Binding a mixed polar and nonpolar site on ubiquitin-related modifier 1 homolog

The site on this target, ubiquitin-related modifier 1 homolog from Bilateria, poses a problem of mixed chemistry. Nonpolar side chains on its strands lie beside acidic groups and irregular loops. Covering nonpolar surface is generally favorable, but taking water away from a charged group costs energy that new interactions must repay.

Target sequence: MPDLKIILEFSAGAELLFGNIKRRELALDGDQKWTIANLLKWMHANILTERPELFIQESTVRPGILVLINDTDWELLGELDYELQQNDNVLFISTLHGG

Starting minibinder, 88 residues: SAIARFRRQAERFVRENAGVDDVREVARRALDLLLDFLREQGLELDRPDIVFEVFVRIGESHPGNMLESIAHVAYRLGVVHVRWAESQ

Computed backbone of the complex, before any changes:
């Protein structure tokens, strides 16, 4: 199976947790089914460079992170259970501030 | 609750702006809606310039459903800010 190619984007402060990289193209093992849940585990193990508790809590994104898949809120697409497709764009928006 | 009121405000926003077809105008109005809500909650939006461009991107990605798509994301950003503040 060819690699599963996806685009990760980080905005509004989320990039601070990933070395200030706003956009990253991944080539994932095409012989594996990839859900958002598997992707988050992979990101935690491979590219999360600072303060993992600010990105992942209890095997999902922490409160305050919005996830868009191809510019659609993941809440509408099955959240952790969404199965990634070729060339999917996953945007993480985290506003790391308070009032 | 504040989240329930904001959901109704977002629904009203969609009704009140029906027929507006300029994506950047809708994005500006949605940003104002979000900023007003956050201010009511004692919260701030750090990068309103970036959020504006996210709204434009959302609208351009959903041309047949621009207004509802932008309003949904504005609502969700309000919700995630409140949830984050409560988790601190």
């Amino acid at each position: 199976m060819p690699d599963l190619k996806i685009i990760l984007e980080f905005s509004a402060g989320a990039e601070l947790l990933f070395g200030n990289i706003k956009r990253r193209e991944l080539a994932l093992d095409g012989d594996q089914k990839w859900t958002i849940a598997n992707l988050l585990k992979w990101m935690h193990a491979n590219i999360l460079t600072e303060r993992p508790e600010l990105f992942i809590q209890e095997s999902t994104v922490r409160p305050g992170i919005l996830v868009l898949i191809n510019d659609t809120d993941w809440e509408l697409l099955g959240e952790l259970d969404y199965e990634l497709q070729q060339n999917d764009n996953v945007l993480f928006i985290s506003t790391l501030h308070g009032g | 609750s504040a989240i329930a009121r904001f959901r109704r405000q977002a629904e009203r926003f969609v009704r009140e702006n029906a027929g507006v077809d300029d994506v950047r105008e809708v994005a500006r109005r949605a940003l104002d809606l979000l900023l007003d809500f956050l201010r009511e909650q004692g919260l701030e939006l750090d990068r309103p310039d970036i959020v504006f461009e996210v709204f434009v991107r959302i609208g351009e990605s959903h041309p047949g459903n621009m207004l509802e798509s932008i309003a949904h994301v504005a609502y969700r950003l309000g919700v995630v800010h409140v949830r984050w503040a409560e988790s601190q």

All structures and binding outcomes here are computed, and none has been measured. The binder meets the target mainly through helices 3 and 4 and nearby loops. Every mutation is in the binder, and each mutant is compared with the working design, the best one up to that point.

1. What does H62N do in the loop after helix 3? Prediction: The calculation disfavors it. Binder H62 rests against target D71 and hydrogen bonds to target T72, whereas asparagine only grazes them. Binder R76 also loses its packing against target D73. The smaller amide seems unable to match the reach and surface of the ring, so H62 stays.

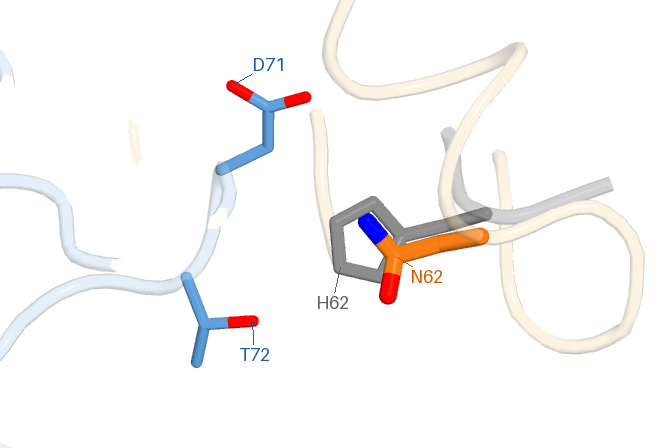
H62N beside target D71 and T72, with the old side chain in gray, the new one in orange and target residues in blue. Dashes in these pictures mark polar contacts in a single prediction; the text goes by what most predictions agree on, which may be fewer bonds.

2. How does R76L, in helix 4, fare? Prediction: It is strongly disfavored. Leucine still lies against target L66 and D73, as arginine does, but cannot form the salt bridges to target D73 and E75. Since the packing survives, the loss probably comes from leaving this acidic patch without a positive partner.

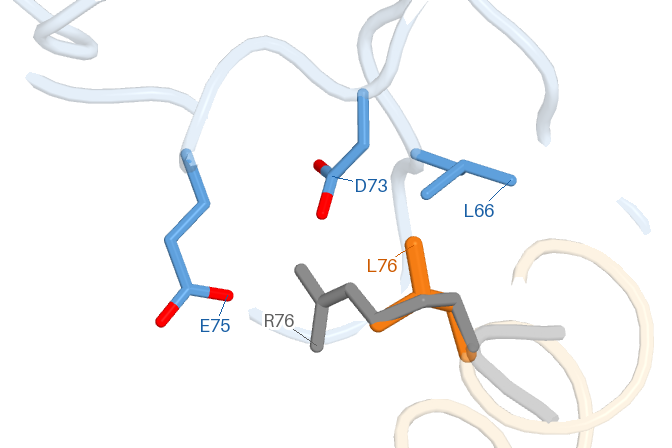
R76L with target L66, D73 and E75.

3. What follows from S61K, at the end of helix 3? Prediction: This mutant is heavily disfavored. Serine hydrogen bonds to target D71, while lysine only leans against it. A new contact between binder W84 and target T95 does not compensate. A positive charge near an acid is apparently no substitute for a well-placed hydrogen bond.

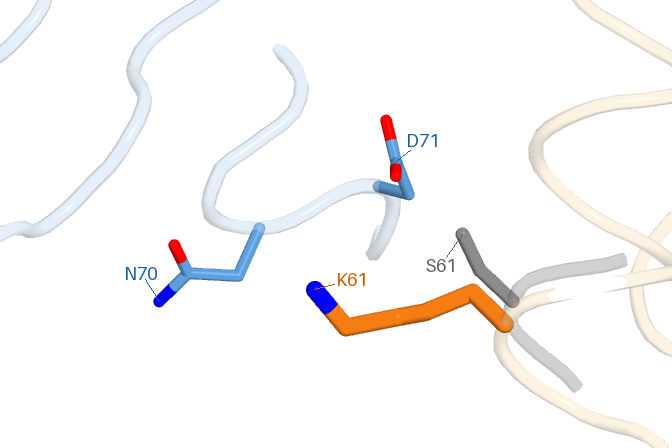
S61K with target N70 and D71.

4. How does the calculation treat W84T, late in helix 4? Prediction: It disfavors the mutation. Tryptophan spreads over target R62, P63 and H97, and threonine gives these up for target L96. Although binder L77 gains packing on target T95 and binder H81 hydrogen bonds to that residue's backbone, losing the broad ring seems to matter more.

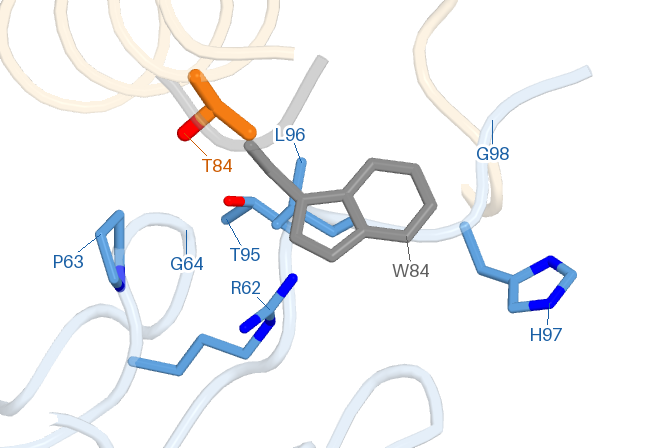
W84T with target R62, P63, T95, L96 and H97.

5. What is the effect of H72N, in helix 4? Prediction: The mutant is disfavored. Asparagine preserves the hydrogen bond to target D73 but loses histidine's packing there, and binder R76 no longer packs against target L66 and D73. The ring may both supply contact surface and help seat the nearby arginine.

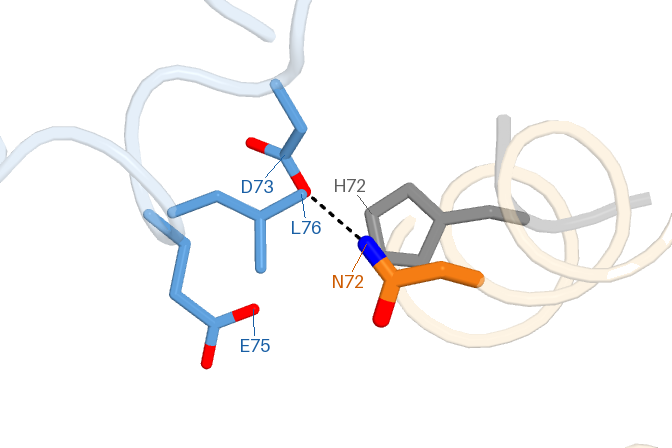
H72N with target D73, E75 and L76.

6. What happens with R57H, in helix 3? Prediction: The calculation strongly disfavors it. Arginine forms salt bridges with target E9 and D71, lies along D71 and hydrogen bonds to target N89. Histidine keeps only a faint contact with D71. Shorter and mostly uncharged at neutral pH, it is probably unable to span this polar cluster.

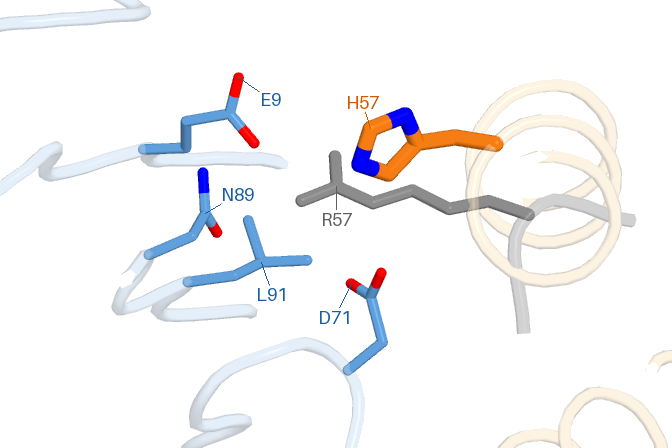
R57H with target E9, D71, N89 and L91.

7. Where does G42L, in a binder loop, leave the design? Prediction: It is disfavored by a wide margin, and no reliable bound arrangement emerges. G42 has no lasting contact with the target, so contacts do not explain this. Glycine can adopt backbone angles that are costly for leucine, and the binder's fold may depend on them.

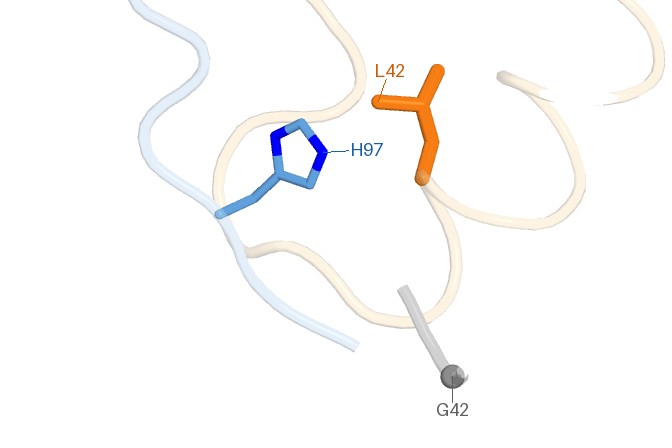
G42L laid onto the working design's pose, with target H97.

8. How does S61H, in helix 3, compare? Prediction: It is neither favored nor disfavored. Histidine keeps the hydrogen bond and packing with target D71, and also touches target N70 and bonds to its backbone. Binder H62 trades packing on D71 for a bond to its backbone, while binder R76 loses packing on target D73. These shifts may cancel. Serine and histidine share the D71 hydrogen bond that lysine lacks, suggesting that it is the important feature. S61 stays.

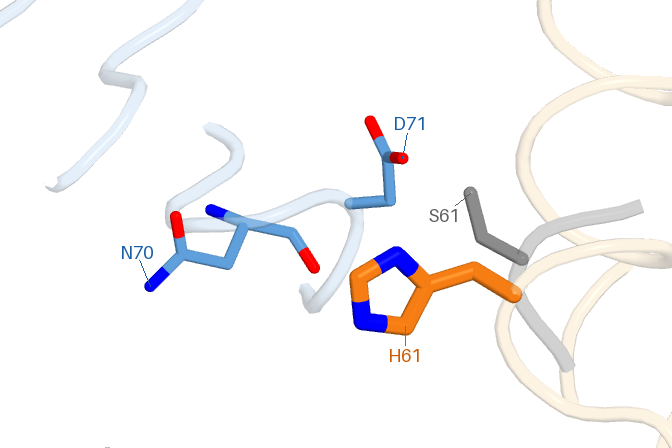
S61H with target N70 and D71.

9. What does V51I do in helix 3? Prediction: The calculation favors it. Valine makes no persistent contact with the target, while isoleucine, one carbon larger, just reaches target I93. So light a touch may not be the whole explanation, and isoleucine's greater tendency to form a helix could contribute. V51I enters the working design.

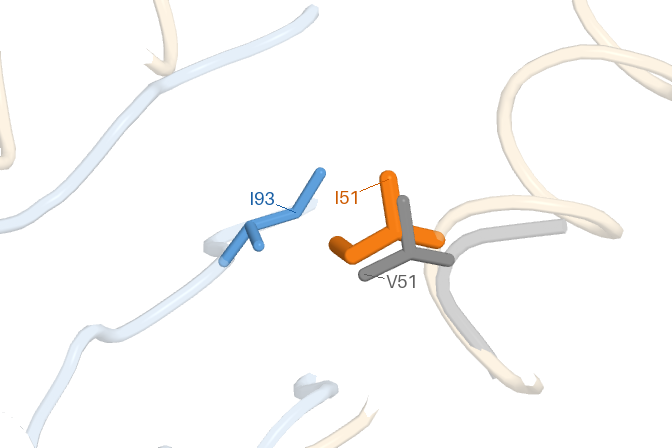
V51I with target I93.

10. How does R57I, in helix 3, fare? Prediction: It is strongly disfavored. The binder can no longer be placed on the target with confidence, so there are no new contacts to interpret. Isoleucine offers neither charge for target E9 and D71 nor a side-chain hydrogen bond for target N89, which probably accounts for the loss.

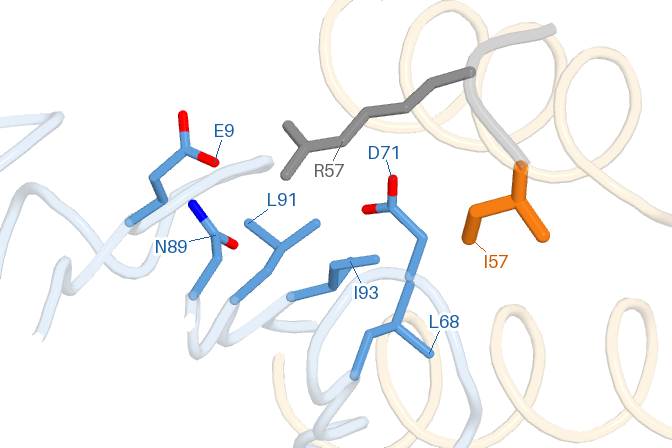
R57I laid onto the working design's pose, with target E9, D71 and N89.

11. What follows from I58V, in helix 3? Prediction: This mutant is favored. Isoleucine presses against target L68, whereas valine only brushes L68 and target D71. Less contact does not obviously explain a gain, but the smaller side chain may relieve crowding while keeping the spot nonpolar. I58V is carried forward alongside V51I.

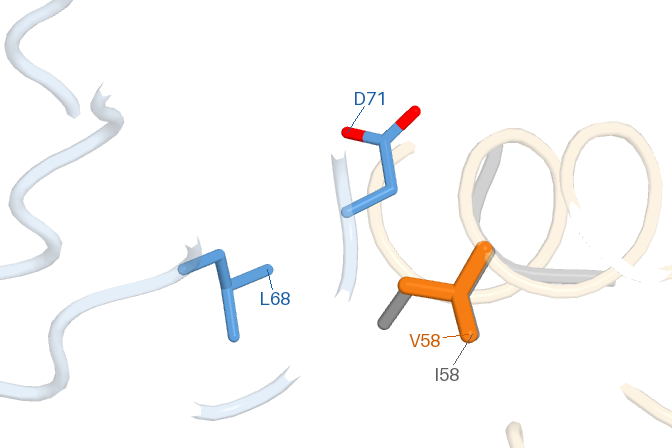
I58V with target L68 and D71.

12. What is the effect of W84F, in helix 4? Prediction: The calculation has no clear preference. In the current working design, tryptophan covers target R62, P63, G64 and L96. Phenylalanine covers the same residues, and binder I50 gains contact with target A12. A single aromatic ring appears sufficient, though the working design keeps W84.

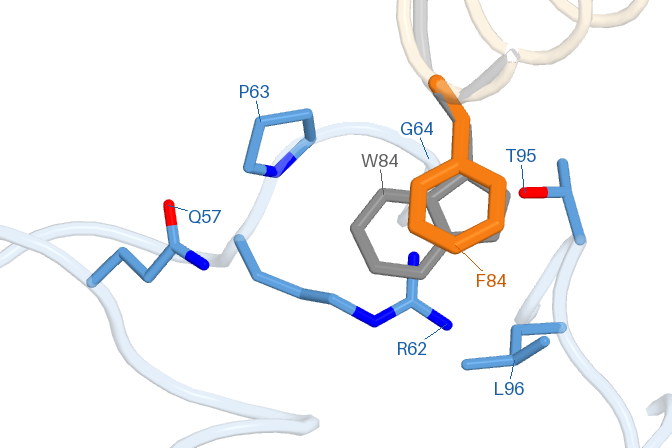
W84F with target R62, P63, G64 and L96.

13. How does the calculation treat R57Y, in helix 3? Prediction: It heavily disfavors the mutant and finds no dependable complex. Tyrosine is long and can hydrogen bond, but cannot replace the salt bridges to target E9 and D71. Taken with histidine and isoleucine, it suggests that this position needs arginine's combination of charge and reach.

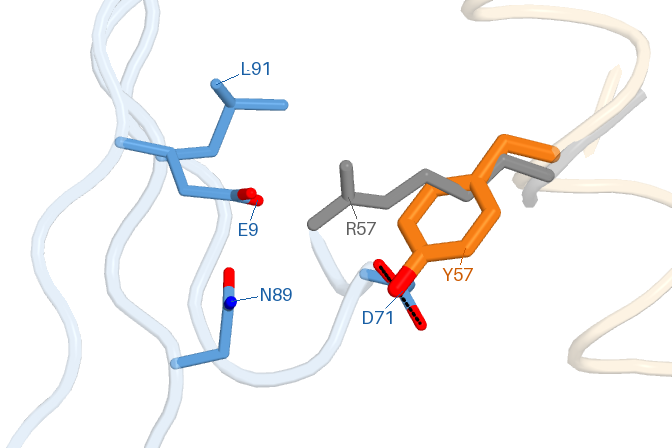
R57Y with target E9, D71, N89 and L91.

14. What happens with D46S, in the loop before helix 3? Prediction: The mutant is about level with the working design. Serine sits against target H97 just as aspartate does, so this contact does not appear to require a negative charge. D46 is retained.

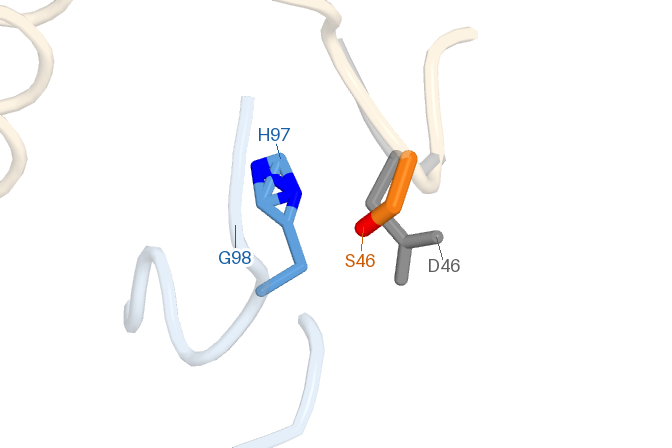
D46S with target H97 and G98.

15. Where does R83M, in helix 4, leave the design? Prediction: It is essentially unchanged. Arginine only skims target P63, while methionine settles against it, as does binder S87. The added packing brings no clear advantage, perhaps because it lies at the rim of the interface. R83 stays.

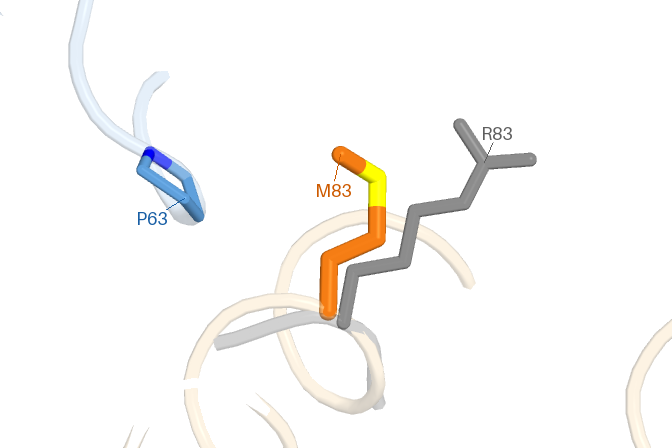
R83M with target P63.

16. How does W84Y, in helix 4, compare? Prediction: The calculation treats the two about equally. Tyrosine preserves the packing against target R62, P63, G64 and L96. Elsewhere, binder I50 meets target A12 and binder S87 meets target P63. Alongside phenylalanine and threonine, this suggests that having an aromatic face matters more than which one. W84 remains.

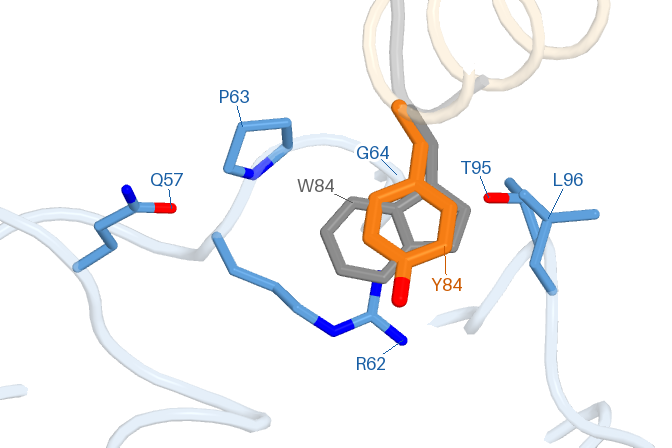
W84Y with target R62, P63, G64 and L96.

17. What does V73Y do in helix 4? Prediction: It is strongly disfavored, with no trustworthy placement of the binder. Valine makes only glancing contact with target L66 and L68, but light contact need not mean spare room. The much larger tyrosine may collide with the target or disturb the binder's own helix packing.

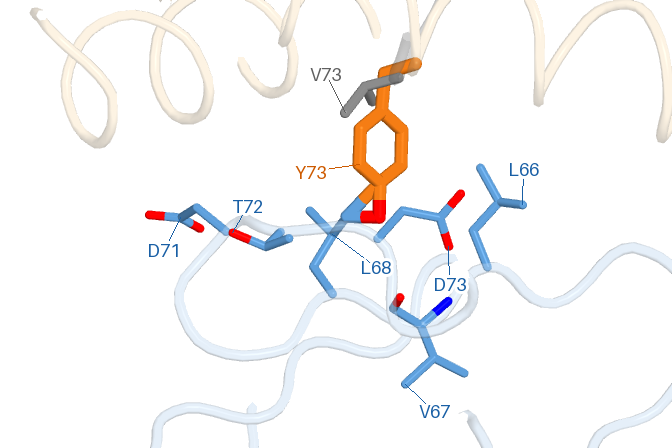
V73Y with target L66, L68 and D73.

18. What follows from V58N, in helix 3? Prediction: The calculation sharply disfavors it and leaves the bound arrangement uncertain. Valine sits lightly against target L68 and D71. Asparagine is similar in size, but its amide would probably lose water beside L68 without finding suitable partners. With valine also favored over isoleucine, this position seems to suit a compact, nonpolar side chain.

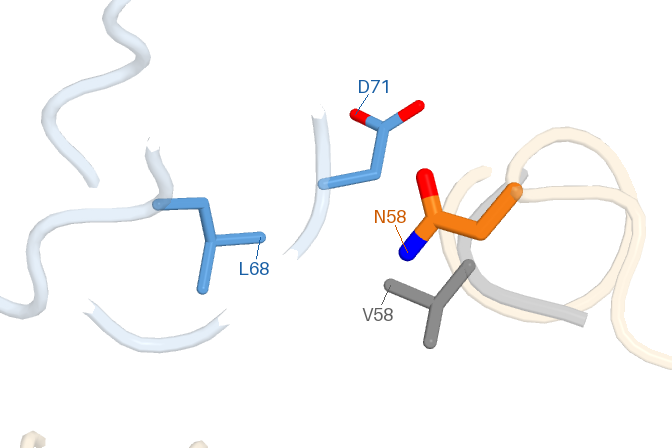
V58N laid onto the working design's pose, with target L68 and D71.

19. How does V80N, in helix 4, fare? Prediction: The mutant is disfavored. Valine nestles against target G64 and L66, while asparagine keeps only the G64 contact. A polar amide is likely a poorer partner for the leucine's hydrocarbon surface, and V80 stays.

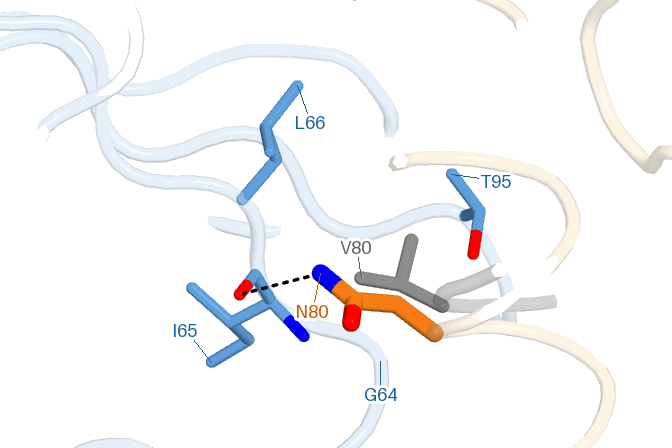
V80N with target G64, I65, L66 and T95.

The best design in the series carries V51I and I58V. The calculation strongly favors it over the starting design and models its interface with confidence.

Final sequence: SAIARFRRQAERFVRENAGVDDVREVARRALDLLLDFLREQGLELDRPDIIFEVFVRVGESHPGNMLESIAHVAYRLGVVHVRWAESQ

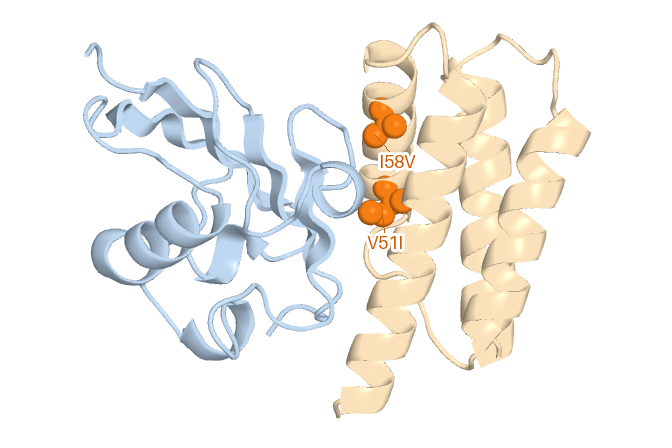
The whole final complex, with the target in pale blue, the binder in pale orange and the side chains changed by V51I and I58V as orange spheres.

What does this target want from a binder? At its acidic groups, the predictions favor well-placed arginines: binder R57 for target E9, D71 and nearby N89, and binder R76 for target D73 and E75. Around them, they favor serine or histidine at binder position 61 to hydrogen bond with target D71, and histidine over asparagine at binder positions 62 and 72.

Across the nonpolar strands, the predictions favor aliphatic side chains of closely matched size: binder I51 near target I93, V58 near target L68, and V80 against target G64 and L66. Binder V54, L77 and H81 also cover target I93, L66 and T95, respectively, although no mutant tests them. Over the target loop at R62 and P63, binder position 84 does about equally well with tryptophan, phenylalanine or tyrosine. Serine at binder position 46 and methionine at 83 are tolerated.

In the binder, the predictions argue against replacing R57 or R76 with uncharged residues, placing lysine at 61, putting polar asparagine at 58 or 80, and shrinking the ring at 84 to threonine. They also disfavor added bulk at V73 and G42, even though these residues make little or no contact with the target.